How does a binder grip a surface where greasy side chains lie close to charged ones? It has to cover the nonpolar patches without leaving a charge buried and unpaired. That is the problem on this site, a largely helical face of a tetratricopeptide repeat family protein from Synechococcus.

Target: MGKGQLTKAIGVGMGLVILSACRSSHLEADSCLADVEANALDRALQRCNRVVKAHPQDPRPRNDRFLLHTLLQNKQAACQDIAQAAALLQASGAKSHNDLRAEILVRADSCR

Starting nanobody: EVQLVESGGGLVQAGGSLRLSCVASGITLSTAIMAWYRQPPGNERDWVATIHGDIIVYADSVKGRFTVSRDNAKNTLYLQMNSLEPEDTATYYCWDYLRRIWGQGTLVTVSS

In silico complex, binder last:
């Protein structure tokens, strides 16, 4: 029984594992744009709707859905998503990467 | 590895025209989701246009003056800018949405 195997299991820490043991069979938060084809934007949108629902506190799927709505020329829905993504960043207080924060702020500004 | 290289920027008088190029390597532009952004001096990046397949969407501020096109044989994205105004002064960037990669930018200065 190698300590290396126990270290892997214990090294993650109980609180941080998020108990991925339940295997997230849901869509990953960054998966909205995984299969975007120009002739199937509605299908991409339906997939991203499910990702947003599965990750309501993560700004990333709403930021990605902004793009899908933009390509569909639905400015009102796009701007609703980016406003919420901006609010989620602000509420988190997290030191987000400059690229994600900058992307969301640029998109929100385009809605004014 | 994906690389995006912008060129074609320079100094131009108001009312003039410029054509910017974004040469891509490591991706196929015909299937990519690409954008032009610009960053005015001292300000945040602004969205200019997005292209995916045959779908092109423009920001209201450039509609009718700017045109995006793509040369698939050269794997190059273009931004034709006409009727330039001092407010168009900015560093212009191309962006790959799926890989989240910026080019280095090309500076456009529009003098009155």
């Amino acid at each position: 029984m190698g300590k290396g195997q126990l270290t892997k299991a214990i090294g993650v820490g109980m609180g941080l594992v998020i108990l991925s043991a339940c295997r997230s069979s849901h869509l990953e938060a960054d998966s909205c744009l995984a299969d975007v084809e120009a002739n199937a934007l509605d299908r991409a949108l339906q997939r991203c709707n499910r990702v947003v629902k599965a990750h309501p506190q993560d700004p990333r799927p709403r930021n990605d859905r902004f793009l899908l709505h933009t390509l569909l020329q639905n400015k009102q829905a796009a701007c609703q998503d980016i406003a919420q993504a901006a609010a989620l960043l602000q509420a988190s207080g997290a030191k987000s990467h400059n690229d994600l924060r900058a992307e969301i702020l640029v998109r929100a500004d385009s809605c004014r | 590895e994906v690389q995006l290289v912008e060129s074609g920027g320079g100094l131009v008088q108001a009312g003039g025209s410029l054509r910017l190029s974004c040469v891509a390597s490591g991706i196929t532009l015909s299937t990519a989701i690409m954008a032009w952004y610009r960053q005015p001096p001292g300000n945040e990046r602004d969205w200019v246009a997005t292209i995916h397949g045959d779908i092109i969407v423009y920001a209201d501020s450039v509609k009718g003056r700017f045109t995006v096109s793509r040369d698939n044989a050269k794997n190059t994205l273009y931004l034709q800018m006409n009727s330039l105004e001092p407010e168009d002064t900015a560093t212009y960037y191309c962006w790959d949405y799926l890989r989240r990669i910026w080019g280095q930018g090309t500076l456009v200065t529009v003098s009155s």

All structures and changes in binding here come from computation, not from measurement. Numbering runs sequentially along each chain, with no antibody scheme. Each trial edits the reference, the best binder so far, whose CDRs are its antigen-binding loops.

## Trial 1: positions 55, 98 and 100

Binder Ile55 grazes target Ala38, Leu41 and Leu71, Leu98 rests on target Leu33, and Arg100 forms salt bridges with target Asp64 and Glu103. Ile55 to Glu, Leu98 to Trp and Arg100 to Tyr: good idea or bad?

Prediction: Bad idea; binding drops sharply, and no reliable pose emerges. Lost salt bridges, added bulk or an acid beside leucines could each be responsible.

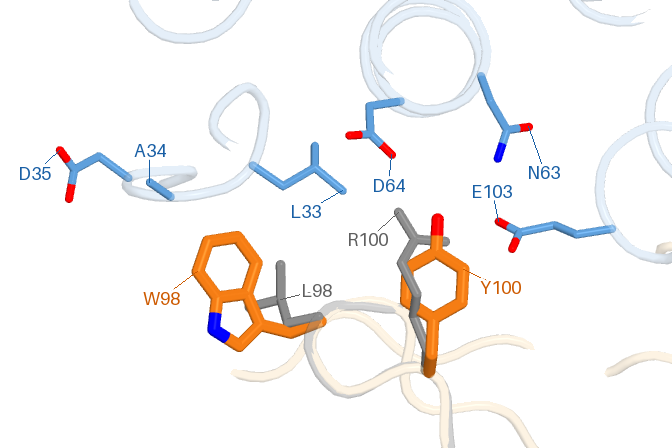
Arg100 to Tyr and Leu98 to Trp, overlaid on the reference pose near target Leu33, Asp64 and Glu103, with old side chains gray, new ones orange and target residues blue. Here and below, any dashes link polar atoms that lie close in one sampled model; the text follows the consensus of the predictions, so the two can differ.

## Trial 2: positions 50, 97 and 98

Binder Thr50 brushes target Leu67 and Leu71, Tyr97 lies against target Leu67 and Arg107, and Leu98 meets target Leu33. Do Thr50 to Ser, Tyr97 to Phe and Leu98 to Ile gain or lose affinity?

Prediction: They lose a great deal, leaving the placement uncertain. Even conservative edits can be costly together, though none is isolated here.

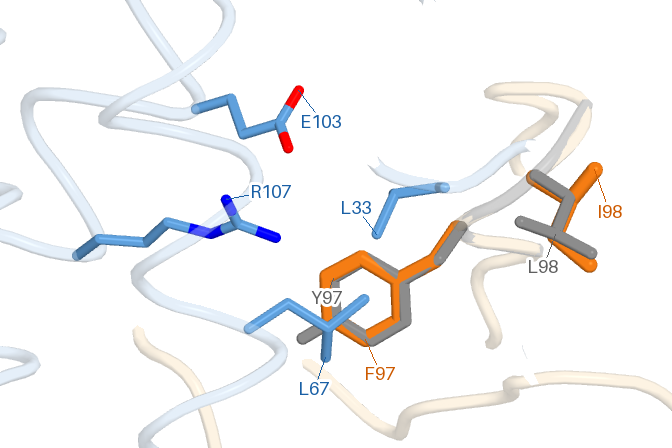
Tyr97 to Phe and Leu98 to Ile, overlaid on the reference pose near target Leu33, Leu67 and Arg107.

## Trial 3: positions 52, 57 and 97

Binder His52 hydrogen-bonds to the backbone of target Val36 and Ala38 and contacts Ala38 and Leu71. Binder Val57 meets target Thr70, and Tyr97 meets target Leu67 and Arg107. Do His52 to Pro, Val57 to Pro and Tyr97 to Leu compromise recognition?

Prediction: Yes, severely, with no dependable pose. Proline cannot donate hydrogen bonds and may distort CDR2, although the leucine could also contribute.

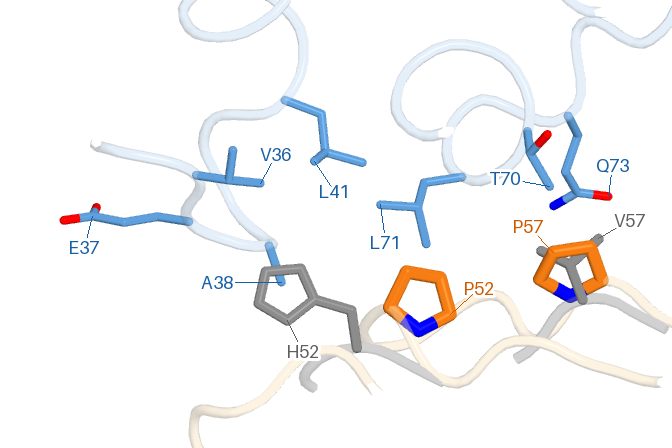
His52 to Pro and Val57 to Pro, overlaid on the reference pose near target Val36, Ala38, Thr70 and Leu71.

## Trial 4: positions 52 and 53

Next to the hydrogen-bonding His52, binder Gly53 just reaches target Ala38. Is the binder worse after His52 to Lys and Gly53 to Met?

Prediction: Yes, much worse, and its position is unresolved. Lysine may bring charge into a nonpolar patch, or methionine may crowd the loop.

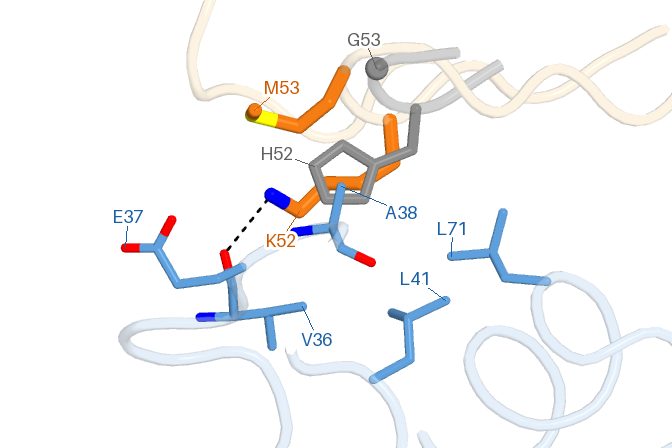
His52 to Lys and Gly53 to Met near target Val36, Ala38 and Leu71.

## Trial 5: positions 98 and 100

In CDR3, Leu98 contacts target Leu33 while Arg100 pairs with target Asp64 and Glu103. Are Leu98 to Phe and Arg100 to Lys a good idea?

Prediction: No, binding falls steeply, without a convincing pose. Lysine keeps the charge but lacks arginine's forked tip, and the ring may fit poorly; either could matter.

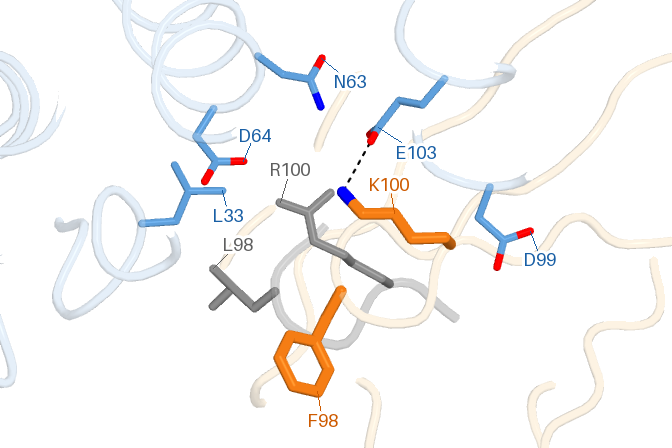
Arg100 to Lys and Leu98 to Phe near target Leu33, Asp64 and Glu103.

## Trial 6: position 30

Ser30, in CDR1, has no lasting contact with the target. Does Ser30 to Glu gain or lose affinity?

Prediction: Neither; affinity is roughly conserved. The glutamate also finds no steady partner, probably staying in water. The reference is unchanged.

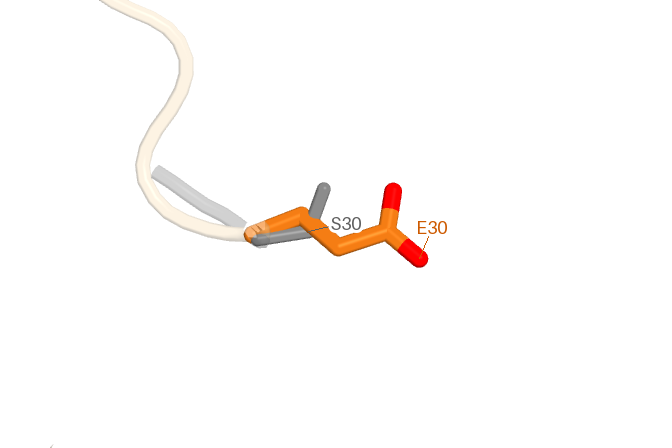
Ser30 to Glu, with no target residue close enough to draw.

## Trial 7: positions 55 and 95

Binder Ile55 skims target Ala38, Leu41 and Leu71, and Trp95 skims target Glu103. Do Ile55 to Asp and Trp95 to Asn compromise recognition?

Prediction: Yes, recognition suffers, and the pose is doubtful. Both edits remove nonpolar surface, and aspartate seems a poor neighbor for leucines.

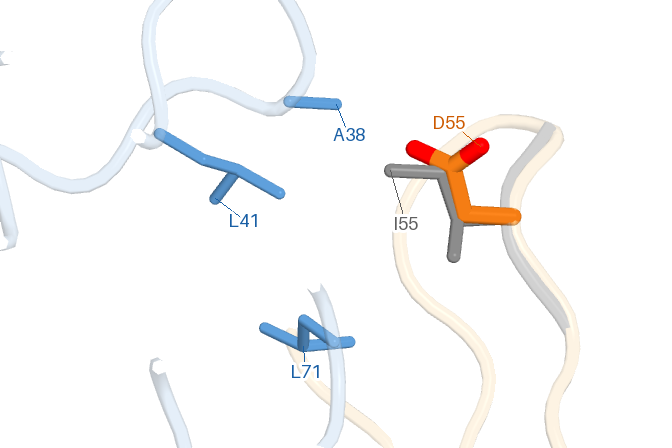
Ile55 to Asp, overlaid on the reference pose near target Ala38, Leu41 and Leu71.

## Trial 8: position 33

Ile33, in CDR1, nestles against target Val36 and Leu67. Is the binder worse after Ile33 to Thr?

Prediction: Yes, far worse, with no trustworthy placement. Threonine is branched like isoleucine but smaller and polar, so this patch probably needs the fuller hydrocarbon.

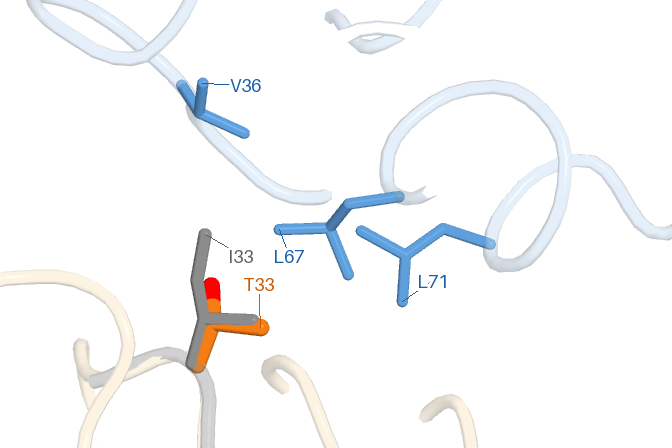
Ile33 to Thr, overlaid on the reference pose near target Val36, Leu67 and Leu71.

## Trial 9: position 55

Binder Ile55 only lightly touches target Ala38, Leu41 and Leu71. Ile55 to Val: good idea or bad?

Prediction: Bad idea; binding drops and the pose becomes uncertain. Valine is one carbon shorter, suggesting that reach matters even at a light contact.

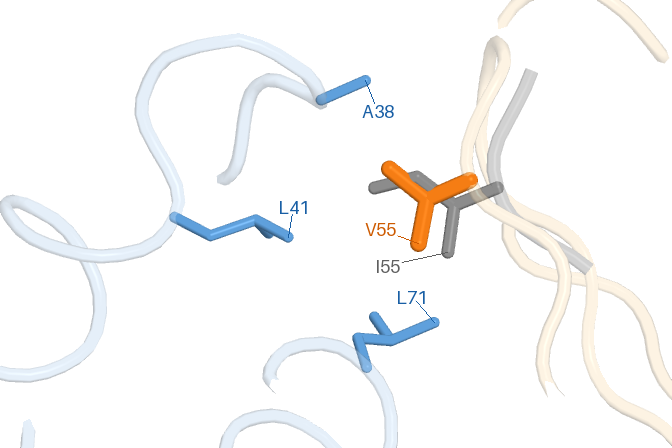
Ile55 to Val near target Ala38, Leu41 and Leu71.

## Trial 10: position 50

Thr50, in CDR2, sits at the fringe of target Leu67 and Leu71. Does Thr50 to Phe gain or lose affinity?

Prediction: It gains substantially. The ring lies against target Phe66, Leu67 and Thr70, probably filling space that threonine leaves open. Binder His52 trades target Ala38 for Leu41, and Arg100 loses its bridge to target Asp64. This variant becomes the reference.

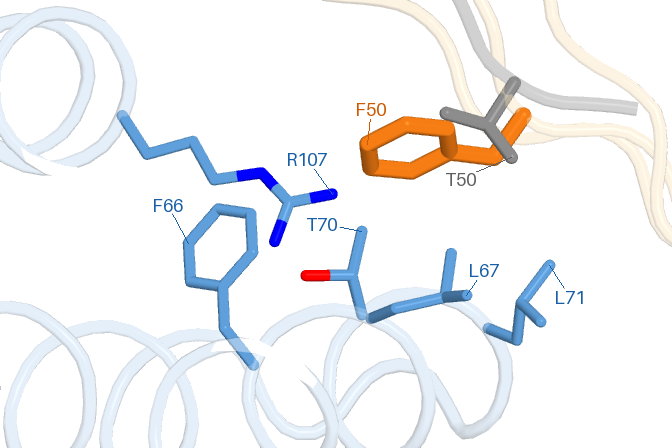
Thr50 to Phe near target Phe66, Leu67 and Thr70.

## Trial 11: position 97

Binder Tyr97 now contacts target Leu67 and hydrogen-bonds to target Arg107. Does Tyr97 to Asp compromise recognition?

Prediction: Yes, recognition weakens. The aspartate still meets Leu67 and forms a salt bridge with Arg107, but it also approaches target Asp64 and Glu103. In this setting, repulsion likely outweighs the new pairing.

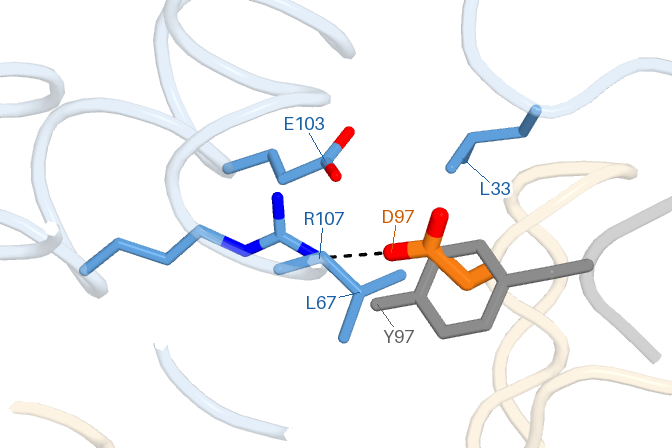
Tyr97 to Asp near target Leu67, Glu103 and Arg107.

## Trial 12: positions 98 and 100

In this reference, Leu98 spans target Leu33, Val36 and Glu37, while Arg100 has no steady partner. Is the binder worse after Leu98 to Ile and Arg100 to Pro?

Prediction: Yes, by a wide margin, and no clear pose remains. Isoleucine's earlier branch may spoil the fit, or proline may bend CDR3.

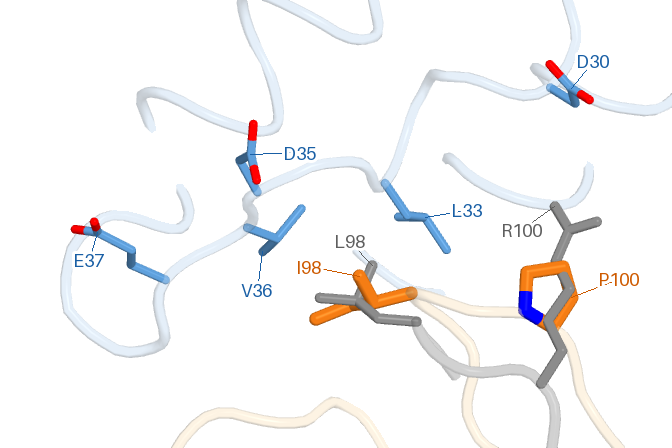
Leu98 to Ile and Arg100 to Pro near target Leu33, Val36 and Glu37.

## Trial 13: position 99

Binder Arg99 forms a salt bridge with target Glu37. Is Arg99 to His a good idea?

Prediction: No, binding falls sharply, and the placement is unreliable. Shorter and mostly neutral, histidine probably cannot sustain that bridge.

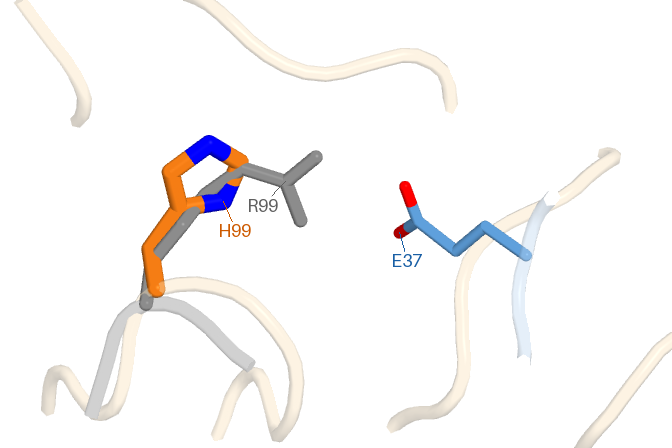
Arg99 to His, overlaid on the reference pose near target Glu37.

## Trial 14: position 98

Binder Leu98 fits against target Leu33, Val36 and Glu37. Does Leu98 to Phe alone gain or lose affinity?

Prediction: It loses heavily, with no settled pose. Both residues are nonpolar, so shape is the likely issue, consistent with the earlier variants carrying Trp, Ile or Phe here.

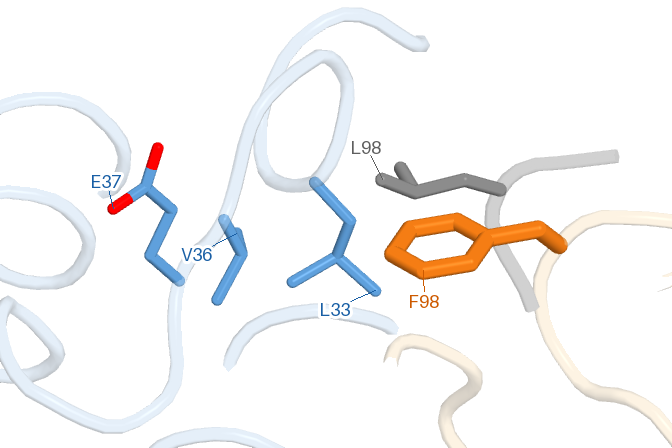
Leu98 to Phe near target Leu33, Val36 and Glu37.

## Trial 15: positions 31 and 52

Binder Thr31 grazes target Glu37, and His52 leans on target Leu41 and Leu71. Do Thr31 to Ser and His52 to Phe compromise recognition?

Prediction: No, recognition improves. Ser31 makes no steady contact, while Phe52 covers target Val36, Glu37, Ala38, Leu41 and Leu71, and binder Ile55 settles onto target Ala38 and Leu41. Broader nonpolar coverage is a plausible cause, though neither edit is tested alone. Both enter the reference.

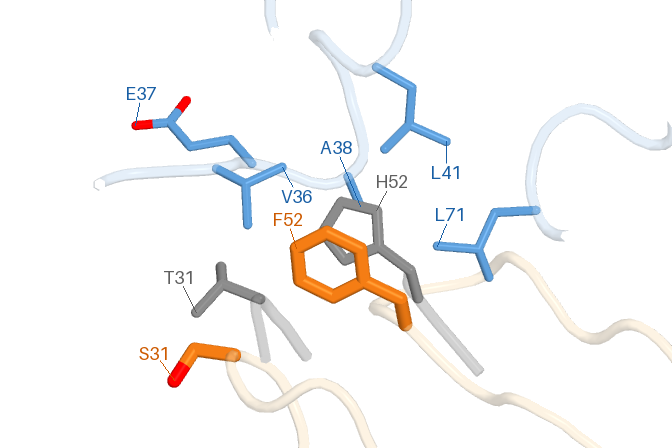
His52 to Phe and Thr31 to Ser near target Val36, Ala38, Leu41 and Leu71.

## Trial 16: positions 50, 95 and 97

Binder Phe50 contacts target Leu67 and Thr70, and Trp95 brushes target Glu103. Binder Tyr97 meets target Leu33, Leu67 and Arg107, hydrogen-bonding to Asp64 and Arg107. Is the binder worse after Phe50 to Thr, Trp95 to Arg and Tyr97 to Asp?

Prediction: No, it binds far better. Arg95 forms a salt bridge with target Glu103, despite lying near target Arg107. Thr50 only skims target Leu71, and Asp97 only skims target Leu67 and Arg107. In the framework, Tyr37 gains target Val106 and Trp47 gains target Ser110, while Asp46 nears the like-charged target Asp109.

Thr50 and Asp97 each fare worse in earlier comparisons, so context appears to matter. Arg95 may offset the aspartate's charge, and smaller side chains may let the binder reseat, but no edit earns sole credit. All three carry forward.

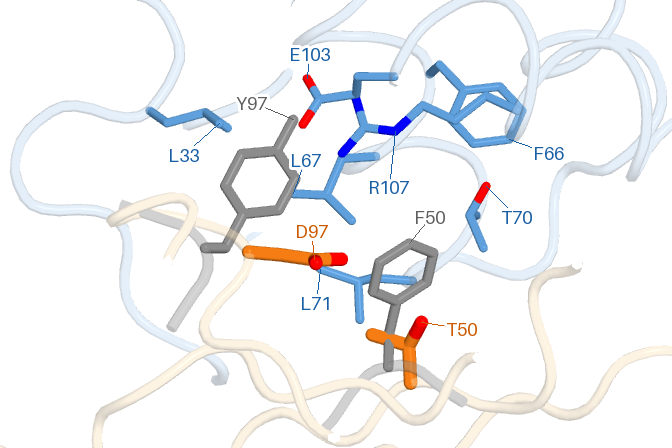
Tyr97 to Asp and Phe50 to Thr near target Leu67, Leu71, Glu103 and Arg107.

## Trial 17: positions 55 and 95

Binder Ile55 rests on target Leu41 and Leu71, and Arg95 pairs with target Glu103. Ile55 to Val and Arg95 to Trp: good idea or bad?

Prediction: Bad idea; binding drops. Val55 keeps Leu71 but loses Leu41, and Trp95 touches Glu103 without a salt bridge. Either loss could contribute, and valine alone is already unfavorable in trial 9.

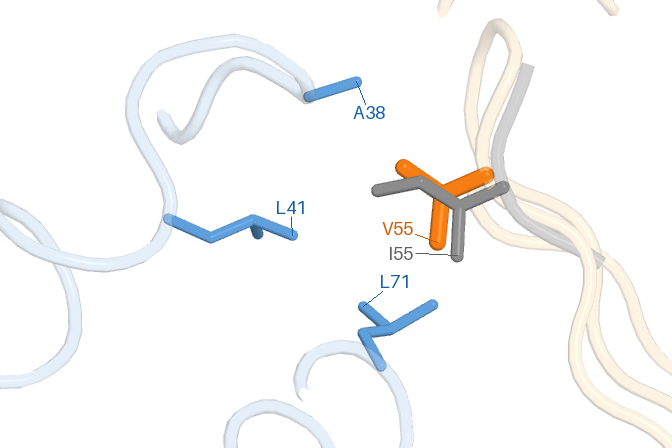
Ile55 to Val near target Ala38, Leu41 and Leu71.

## What the predictions favor

The best design comes from trial 16, with a confidently modelled interface and far better predicted binding than the start. Its net edits are Thr31 to Ser, His52 to Phe, Trp95 to Arg and Tyr97 to Asp.

Final nanobody: EVQLVESGGGLVQAGGSLRLSCVASGITLSSAIMAWYRQPPGNERDWVATIFGDIIVYADSVKGRFTVSRDNAKNTLYLQMNSLEPEDTATYYCRDDLRRIWGQGTLVTVSS

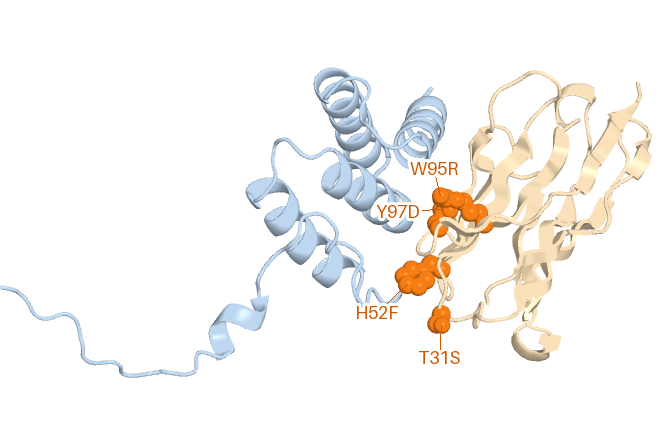
The final complex, with the target pale blue, the binder pale orange and side chains that differ from the start as orange spheres.

The predictions favor closely fitted nonpolar side chains over the target's greasy patches: binder Ile33 on target Leu67, Phe52 and Ile55 around target Leu41 and Leu71, and Leu98 on target Leu33. Binder Trp47 and Val57 cover target Thr70, and Tyr37 covers target Val106.

Among the charges, they favor binder Arg95 and Arg100 facing target Glu103, Arg100 also reaching target Asp64, and binder Asp60 pairing with target Lys75. Arg99 is worth keeping, although its bridge is not evident in the final model. Positions 50, 95 and 97 are best chosen together.

They disfavor smaller or polar residues at binder positions 33 and 55, a ring at 98, and aspartate at 97 without accompanying changes. Loop prolines also look risky, though they appear only in combined edits.